The target is 7,8-dihydroneopterin aldolase from Legionellales.

Target sequence: MDTLHIKALNVSTKIGVYAWEQRINQQLLIDISIETDISACEDDLSKTIDYAALCETVTHFVEANSFQLIETVANEVAQLIQQQFKVAQITVAVSKPHAVKNAGTIQVIVRR

Starting nanobody, numbered sequentially along the chain: EVQLQASGGGLVQAGGSLRLSCAASRSISEFYLMGWYRQAPGKQRELVASINKRGSTNYPDSVKGRFAISRDNAENTVYLQMNSLKPEDTAVYYCNTVVRGAESFWGQGTQVTVSS

Here is the predicted structure of the unmutated complex.
């Protein structure tokens, strides 16, 4: 089984449990891995996942929302993609740089 | 549950225009993402237009510049204006909305047929 990877999709949203975090936009990095069959696409966009549309859909959803937890972002992004693009197996990883001052990033990974 | 009623499809000559409407059973100000998808026979369903709660829109290259999505909060309706229609635009068109928690609702399709 083949995999489509979208790496480091940069989205800007309000994220965090503190009041000041809800007043500013912060960047999250989203990695998306989708199980697919590449051999069936026949060089035809209509027979495979439109990754440009997927990225824009995720971006527009996240930017229209505010979140407290990156766990919620990861879960909702996974659900969104499965419902709108009808994918069977997906992994979504959400990274919040600077969430903890002595950690480079904090990352949540959901598999669905 | 959100009920969506899509309408405005029909038969049109190439180069013509149609306006699709998607009436919602609840205030569309609650919707984080609203969109139009289409599915032609033998093809996967594809996004043709979306608009988010902040008003940002998205179109694939195949329709960019010809299609325009808009919303009317007073009428709880999302519109798709389709101009310069081509036979390749022939499909069943579906409206969709996404609410809090990423729950997604779909309208019944409306047929658009573009004759050459």
């Amino acid at each position: 089984m083949d995999t489509l990877h979208i790496k480091a999709l940069n989205v800007s949203t309000k994220i965090g449990v503190y009041a000041w975090e809800q007043r500013i936009n912060q960047q999250l990095l989203i990695d998306i891995s989708i199980e697919t069959d590449i051999s069936a696409c026949e060089d035809d966009l209509s027979k495979t996942i439109d990754y440009a549309a997927l990225c824009e859909t995720v971006t527009h959803f996240v930017e229209a929302n505010s979140f407290q937890l990156i766990e919620t972002v990861a879960n909702e992004v996974a659900q969104l993609i499965q419902q709108q693009f009808k994918v069977a197996q997906i992994t979504v990883a959400v990274s919040k740089p600077h969430a903890v001052k002595n950690a480079g990033t904090i990352q949540v990974i959901v598999r669905r | 549950e959100v009920q969506l009623q899509a309408s405005g499809g029909g038969l049109v000559q190439a180069g013509g225009s149609l306006r699709l409407s998607c009436a919602a059973s609840r205030s569309i100000s609650e919707f984080y993402l609203m969109g139009w998808y289409r599915q032609a026979p033998g093809k996967q369903r594809e996004l043709v237009a979306s608009i988010n709660k902040r008003g940002s829109t998205n179109y694939p290259d195949s329709v960019k510049g010809r299609f325009a999505i808009s919303r009317d909060n007073a009428e709880n309706t999302v519109y798709l204006q389709m101009n310069s229609l081509k036979p390749e635009d022939t499909a069943v068109y579906y409206c969709n909305t996404v609410v809090r928690g990423a729950e997604s609702f779909w309208g019944q399709g409306t047929q658009v047929t573009v004759s050459s």

Every structure and effect described here comes from computational prediction, not from measurement.

Round 1 combines N52R and N58L in CDR2 with N96I in CDR3. N52 hydrogen-bonds to the target's H60 backbone, N58 rests against its E56 and H60, and N96 hydrogen-bonds to its Q84. The variant is predicted to bind more weakly than its parent, the starting design. It has no reliable pose, so lost asparagine hydrogen bonds are only a possible cause.

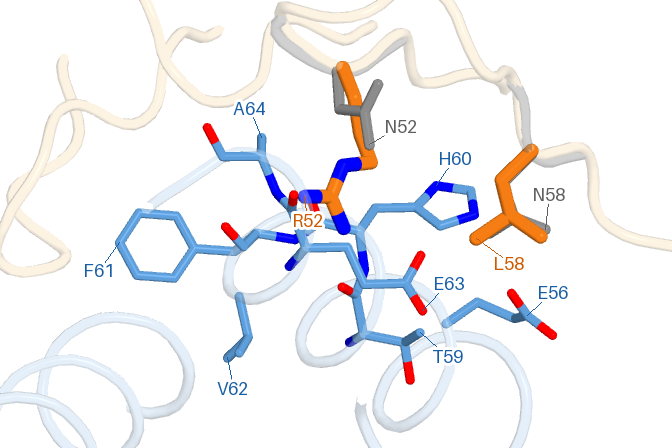
N52R and N58L, overlaid on the parent's pose near target E56, H60 and A64, with old side chains gray, new ones orange and target residues blue. Only one of the repeated predictions is pictured each time, with dashes for its possible hydrogen bonds; a bond that most other predictions lack is treated as absent in the text.

Round 2 makes V98S, A102V and S104D in CDR3. V98 and A102 sit against target F61, while S104 bonds through its backbone to target Q83. According to the model, these mutations decrease binding. The pose is uncertain, though serine would plausibly cover F61 less well than valine.

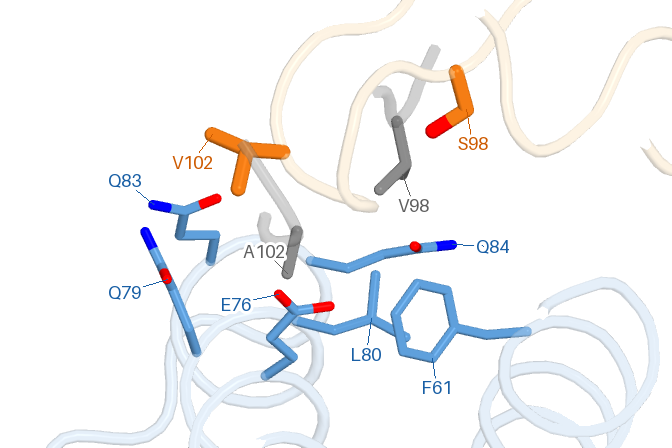
A102V and V98S near target F61, E76 and L80.

Round 3 tries R54Q, S56G and T57S in CDR2. R54 hydrogen-bonds to the target's E63 backbone, and the other two graze its H60. Put simply, this binder is expected to stick less tightly. Without a dependable pose, the cause remains open.

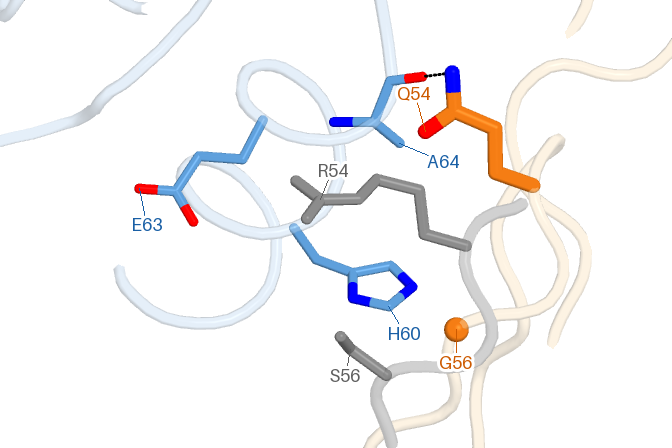
R54Q and S56G beside target H60, E63 and A64.

Round 4 tests N96R alone, replacing a hydrogen-bond partner of target Q84. The predicted interaction loses strength against the parent. The model cannot place the variant reliably, but a long, charged arginine may fit poorly where a compact amide serves.

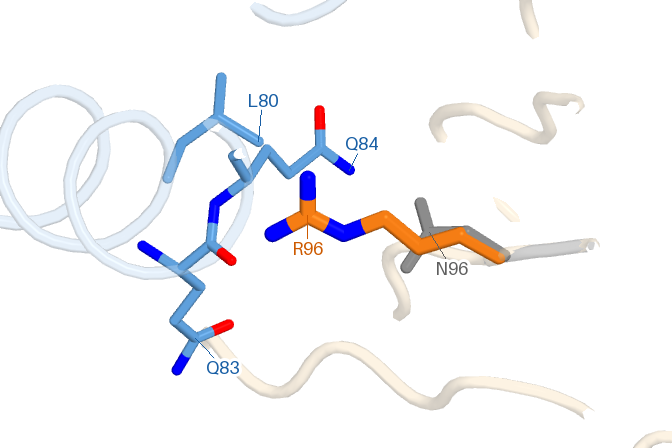
N96R, overlaid on the parent's pose near target L80, Q83 and Q84.

Round 5 introduces A102S, where alanine lies against target F61 and E76. This variant is computed to be the weaker binder. No trustworthy pose emerges, but a hydroxyl may be unwelcome beside the aromatic ring.

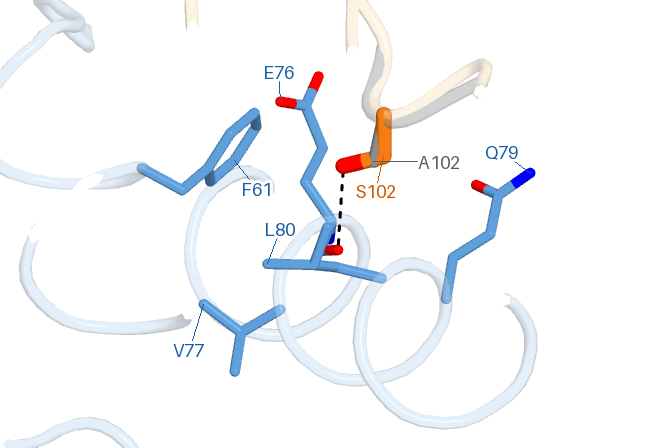
A102S near target F61 and E76.

Round 6 brings together L33G in CDR1, S50N and V99I. L33 skims the target from T57 to Q84, while S50 brushes its H60 and V99 its F61. The model indicates decreased binding and settles on no clear pose. Such light original contacts do not explain the loss.

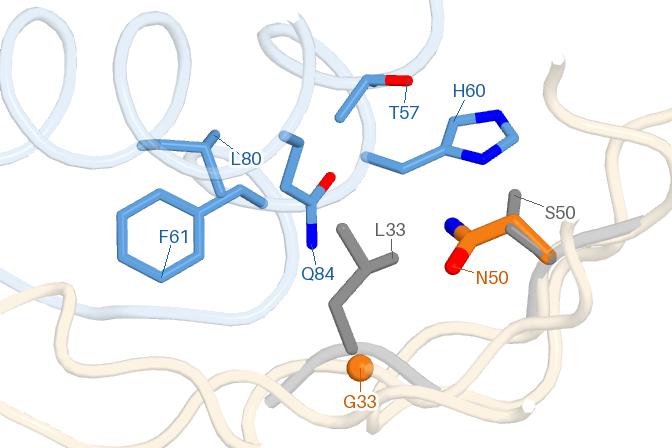
L33G and S50N, overlaid on the parent's pose near target T57, H60 and F61.

Round 7 makes K53R, N58L and V98I. K53 just reaches target A64, N58 lies against target E56 and H60, and V98 covers target F61 and L80. The binder is predicted to hold less tightly. Its placement is again doubtful, and no single mutation can be blamed.

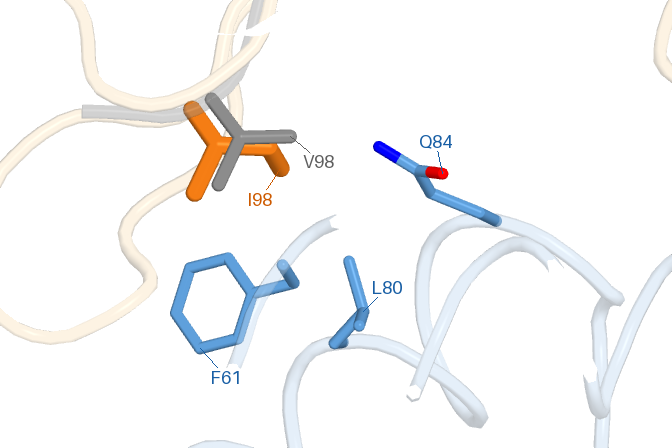
V98I near target F61, L80 and Q84.

Round 8 combines L33N, S50D and E103M. L33 and S50 lightly touch target H60, among L33's other glancing contacts, and E103 grazes target Q79 and Q83. The modelled interaction weakens, with no convincing pose. Both variants that replace L33 and S50 fare worse, but their roles cannot be separated.

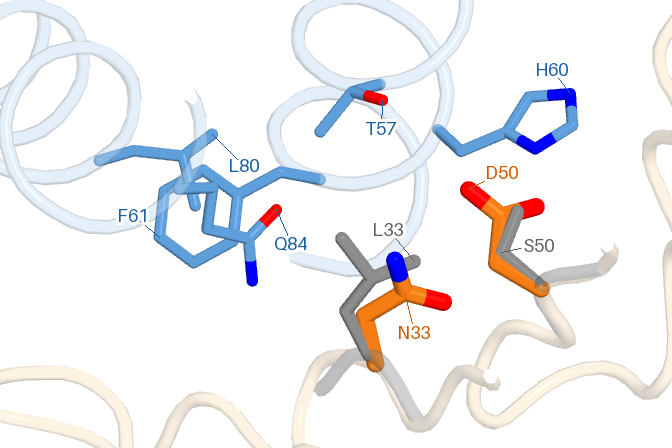
L33N and S50D, overlaid on the parent's pose near target H60, F61 and L80.

Round 9 tests Y32V in CDR1, where tyrosine leans on target F61 and N65. The variant is predicted to be a far stronger binder and becomes the parent. Valine keeps both contacts, and the binder's N52 and S56 gain hydrogen bonds to target E63, although its K43 loses one to target S46. The smaller side chain probably lets CDR2 settle better against the target helix.

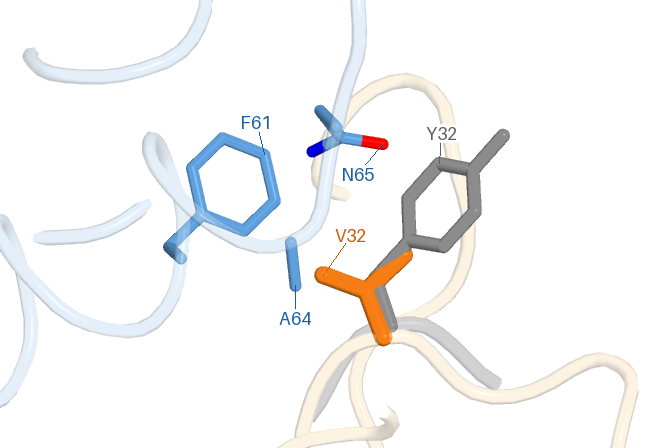
Y32V beside target F61, A64 and N65.

Round 10 makes K53R, S56K and N58Y. K53 grazes target A64, S56 touches target H60 and bonds to E63, and N58 rests on target E56. According to the model, binding increases, and all three are carried forward. R53 hydrogen-bonds to the target's A64 backbone and N65, while Y58 spans its A53 and E56. K56 keeps the H60 contact, but positions 52 and 56 lose their bonds to E63. The longer reach of arginine and tyrosine may outweigh that cost.

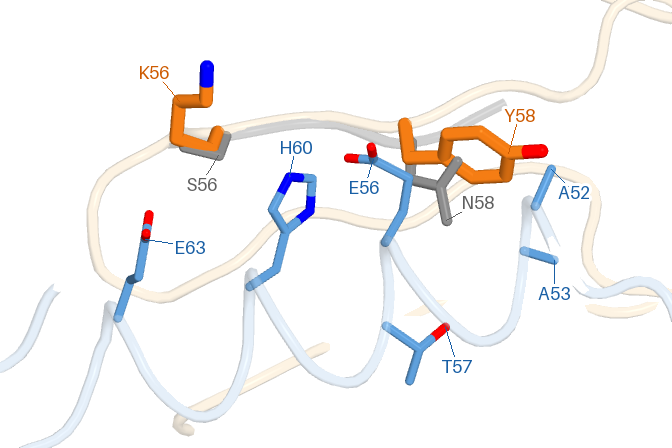
N58Y and S56K near target A53, E56, H60 and E63.

Round 11 tries R54K, where arginine bonds to the target's E63 backbone and touches its A64. The binder is expected to stick about as before, so the parent stays. Lysine preserves both contacts and also lies against E63, suggesting that either long, basic side chain will do.

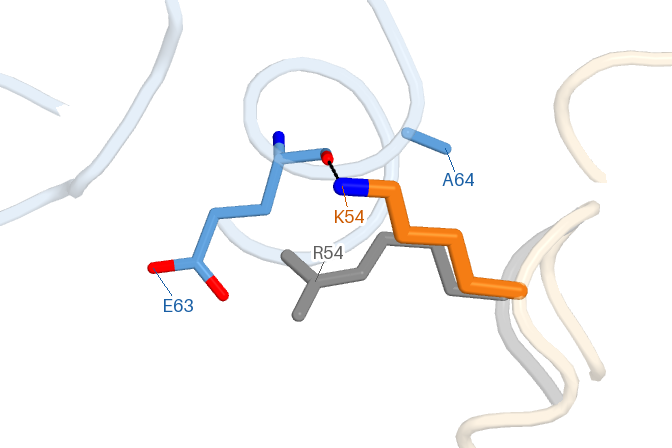
R54K beside target E63 and A64.

Round 12 combines R54N, Y58G and S104R. R54 holds the target's E63 backbone, Y58 covers its A53 and E56, and S104 bonds to its Q83 and Q84. The predicted interaction loses a great deal of strength, and no credible pose remains. Disturbing several anchors together is the likely cause.

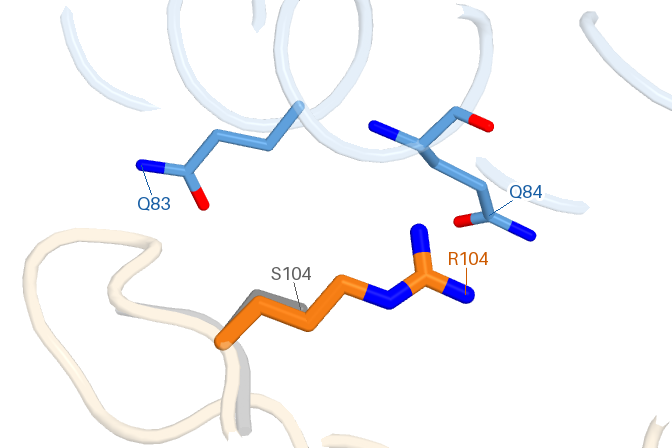
S104R near target Q83 and Q84.

Round 13 introduces S50R, Y58H and R100L. S50 brushes target H60, Y58 lies on target A53 and E56, and R100 skims target N65 and S66. This variant is computed to be a far weaker binder. R50 forms a salt bridge with target E56 and a hydrogen bond to T57, and L100 remains marginal. H58 misses target A53, however, and the binder's V32 and A102 lose contacts. Accommodating the arginine may shift the binder, or the smaller ring may cover too little.

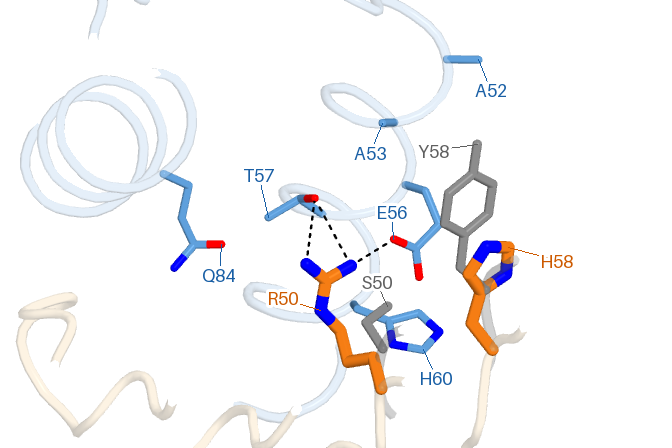
Y58H and S50R near target A53, E56, T57 and H60.

Round 14 joins R54K with V99G and E103R. R54 bonds to the target's E63 backbone, V99 grazes its F61, and E103 its Q79 and Q83. The model predicts increased binding, making this the new parent. G99 and R103 hardly meet the target, but the binder's A102 gains a backbone hydrogen bond to target Q79 as S104 loses one to Q83. Since R54K alone changes little, the gain probably involves one or both CDR3 mutations, perhaps by reshaping the loop.

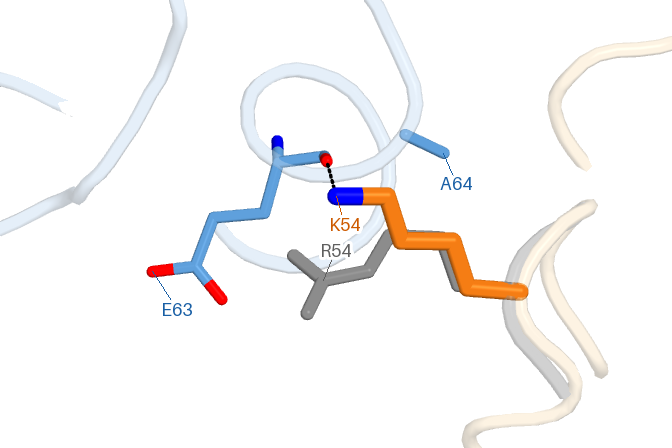
R54K next to target E63 and A64.

Round 15 makes R53N, V98Q and G101K. R53 bonds to the target's A64 backbone, V98 sits on its F61 and L80, and G101 skims its E76 and Q79. The binder is expected to stick much less tightly. Q98 keeps valine's contacts and adds hydrogen bonds to target Q83 and Q84, while K101 bonds through its backbone to target E76. Yet the binder's positions 45, 53 and 54 all lose their bonds to the target backbone. Those losses, or a polar amide on a hydrophobic patch, may outweigh the additions.

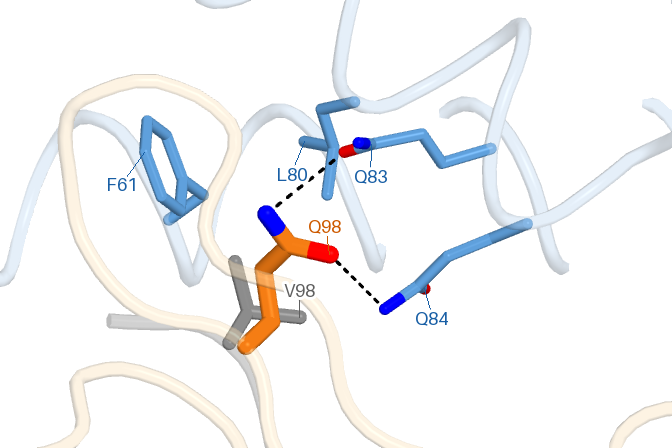
V98Q among target F61, L80, Q83 and Q84.

Round 16 tries S50R, K54H and G101S. S50 lightly touches target H60, K54 bonds to the target's E63 backbone, and G101 grazes its E76 and Q79. The modelled interaction loses strength against the parent. R50 bonds to target E56 and T57, S101 stays peripheral, and the binder's K56 gains a salt bridge to target E63. But H54 no longer reaches E63, and framework residues R45 and L47 lose contacts. As in round 13, arginine at 50 may unseat the binder, though it is never tested alone.

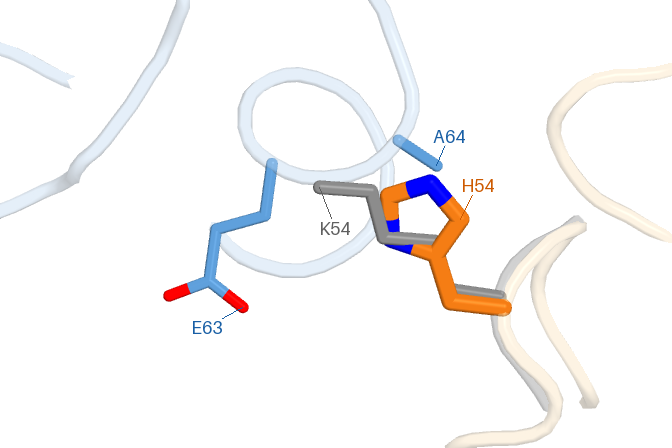
K54H beside target E63 and A64.

The best design is the round 14 variant, carrying Y32V, K53R, R54K, S56K, N58Y, V99G and E103R. It is predicted to bind far more strongly than the start, with a confidently modelled interface.

Final sequence: EVQLQASGGGLVQAGGSLRLSCAASRSISEFVLMGWYRQAPGKQRELVASINRKGKTYYPDSVKGRFAISRDNAENTVYLQMNSLKPEDTAVYYCNTVGRGARSFWGQGTQVTVSS

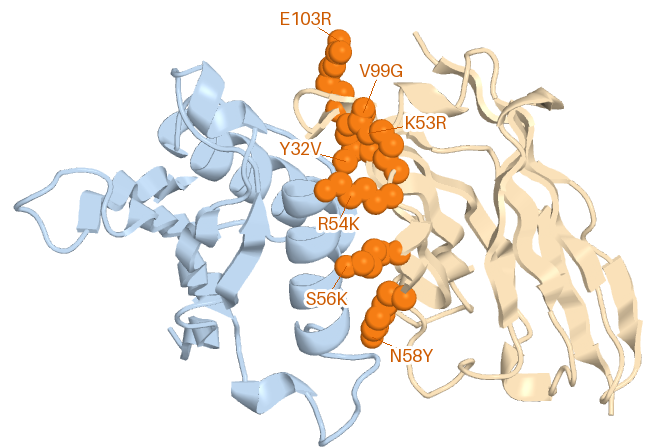
The final complex, with the target pale blue, the binder pale orange and side chains that differ from the start as orange spheres.

Against this target, the predictions favor compact, nonpolar side chains around its F61 and neighbouring L80: the binder's V32, V98 and A102. Valine in place of tyrosine at 32 is the clearest single gain. Along the target helix from A53 to A64, they favor N52 and long, basic residues at 53 and 54 to bond with the backbone, plus tyrosine at 58 for coverage. At target Q79, Q83 and Q84, they favor hydrogen bonds from the binder's Y37, R45, N96, S104 and A102 backbone.

The predictions argue most directly against arginine at 96 and serine at 102, each tested alone in the starting design. Combined mutations also caution against arginine at 50, polar residues at 98 and shorter side chains at 53, 54 or 58. New hydrogen bonds and salt bridges appear to be a poor trade when existing contacts slip.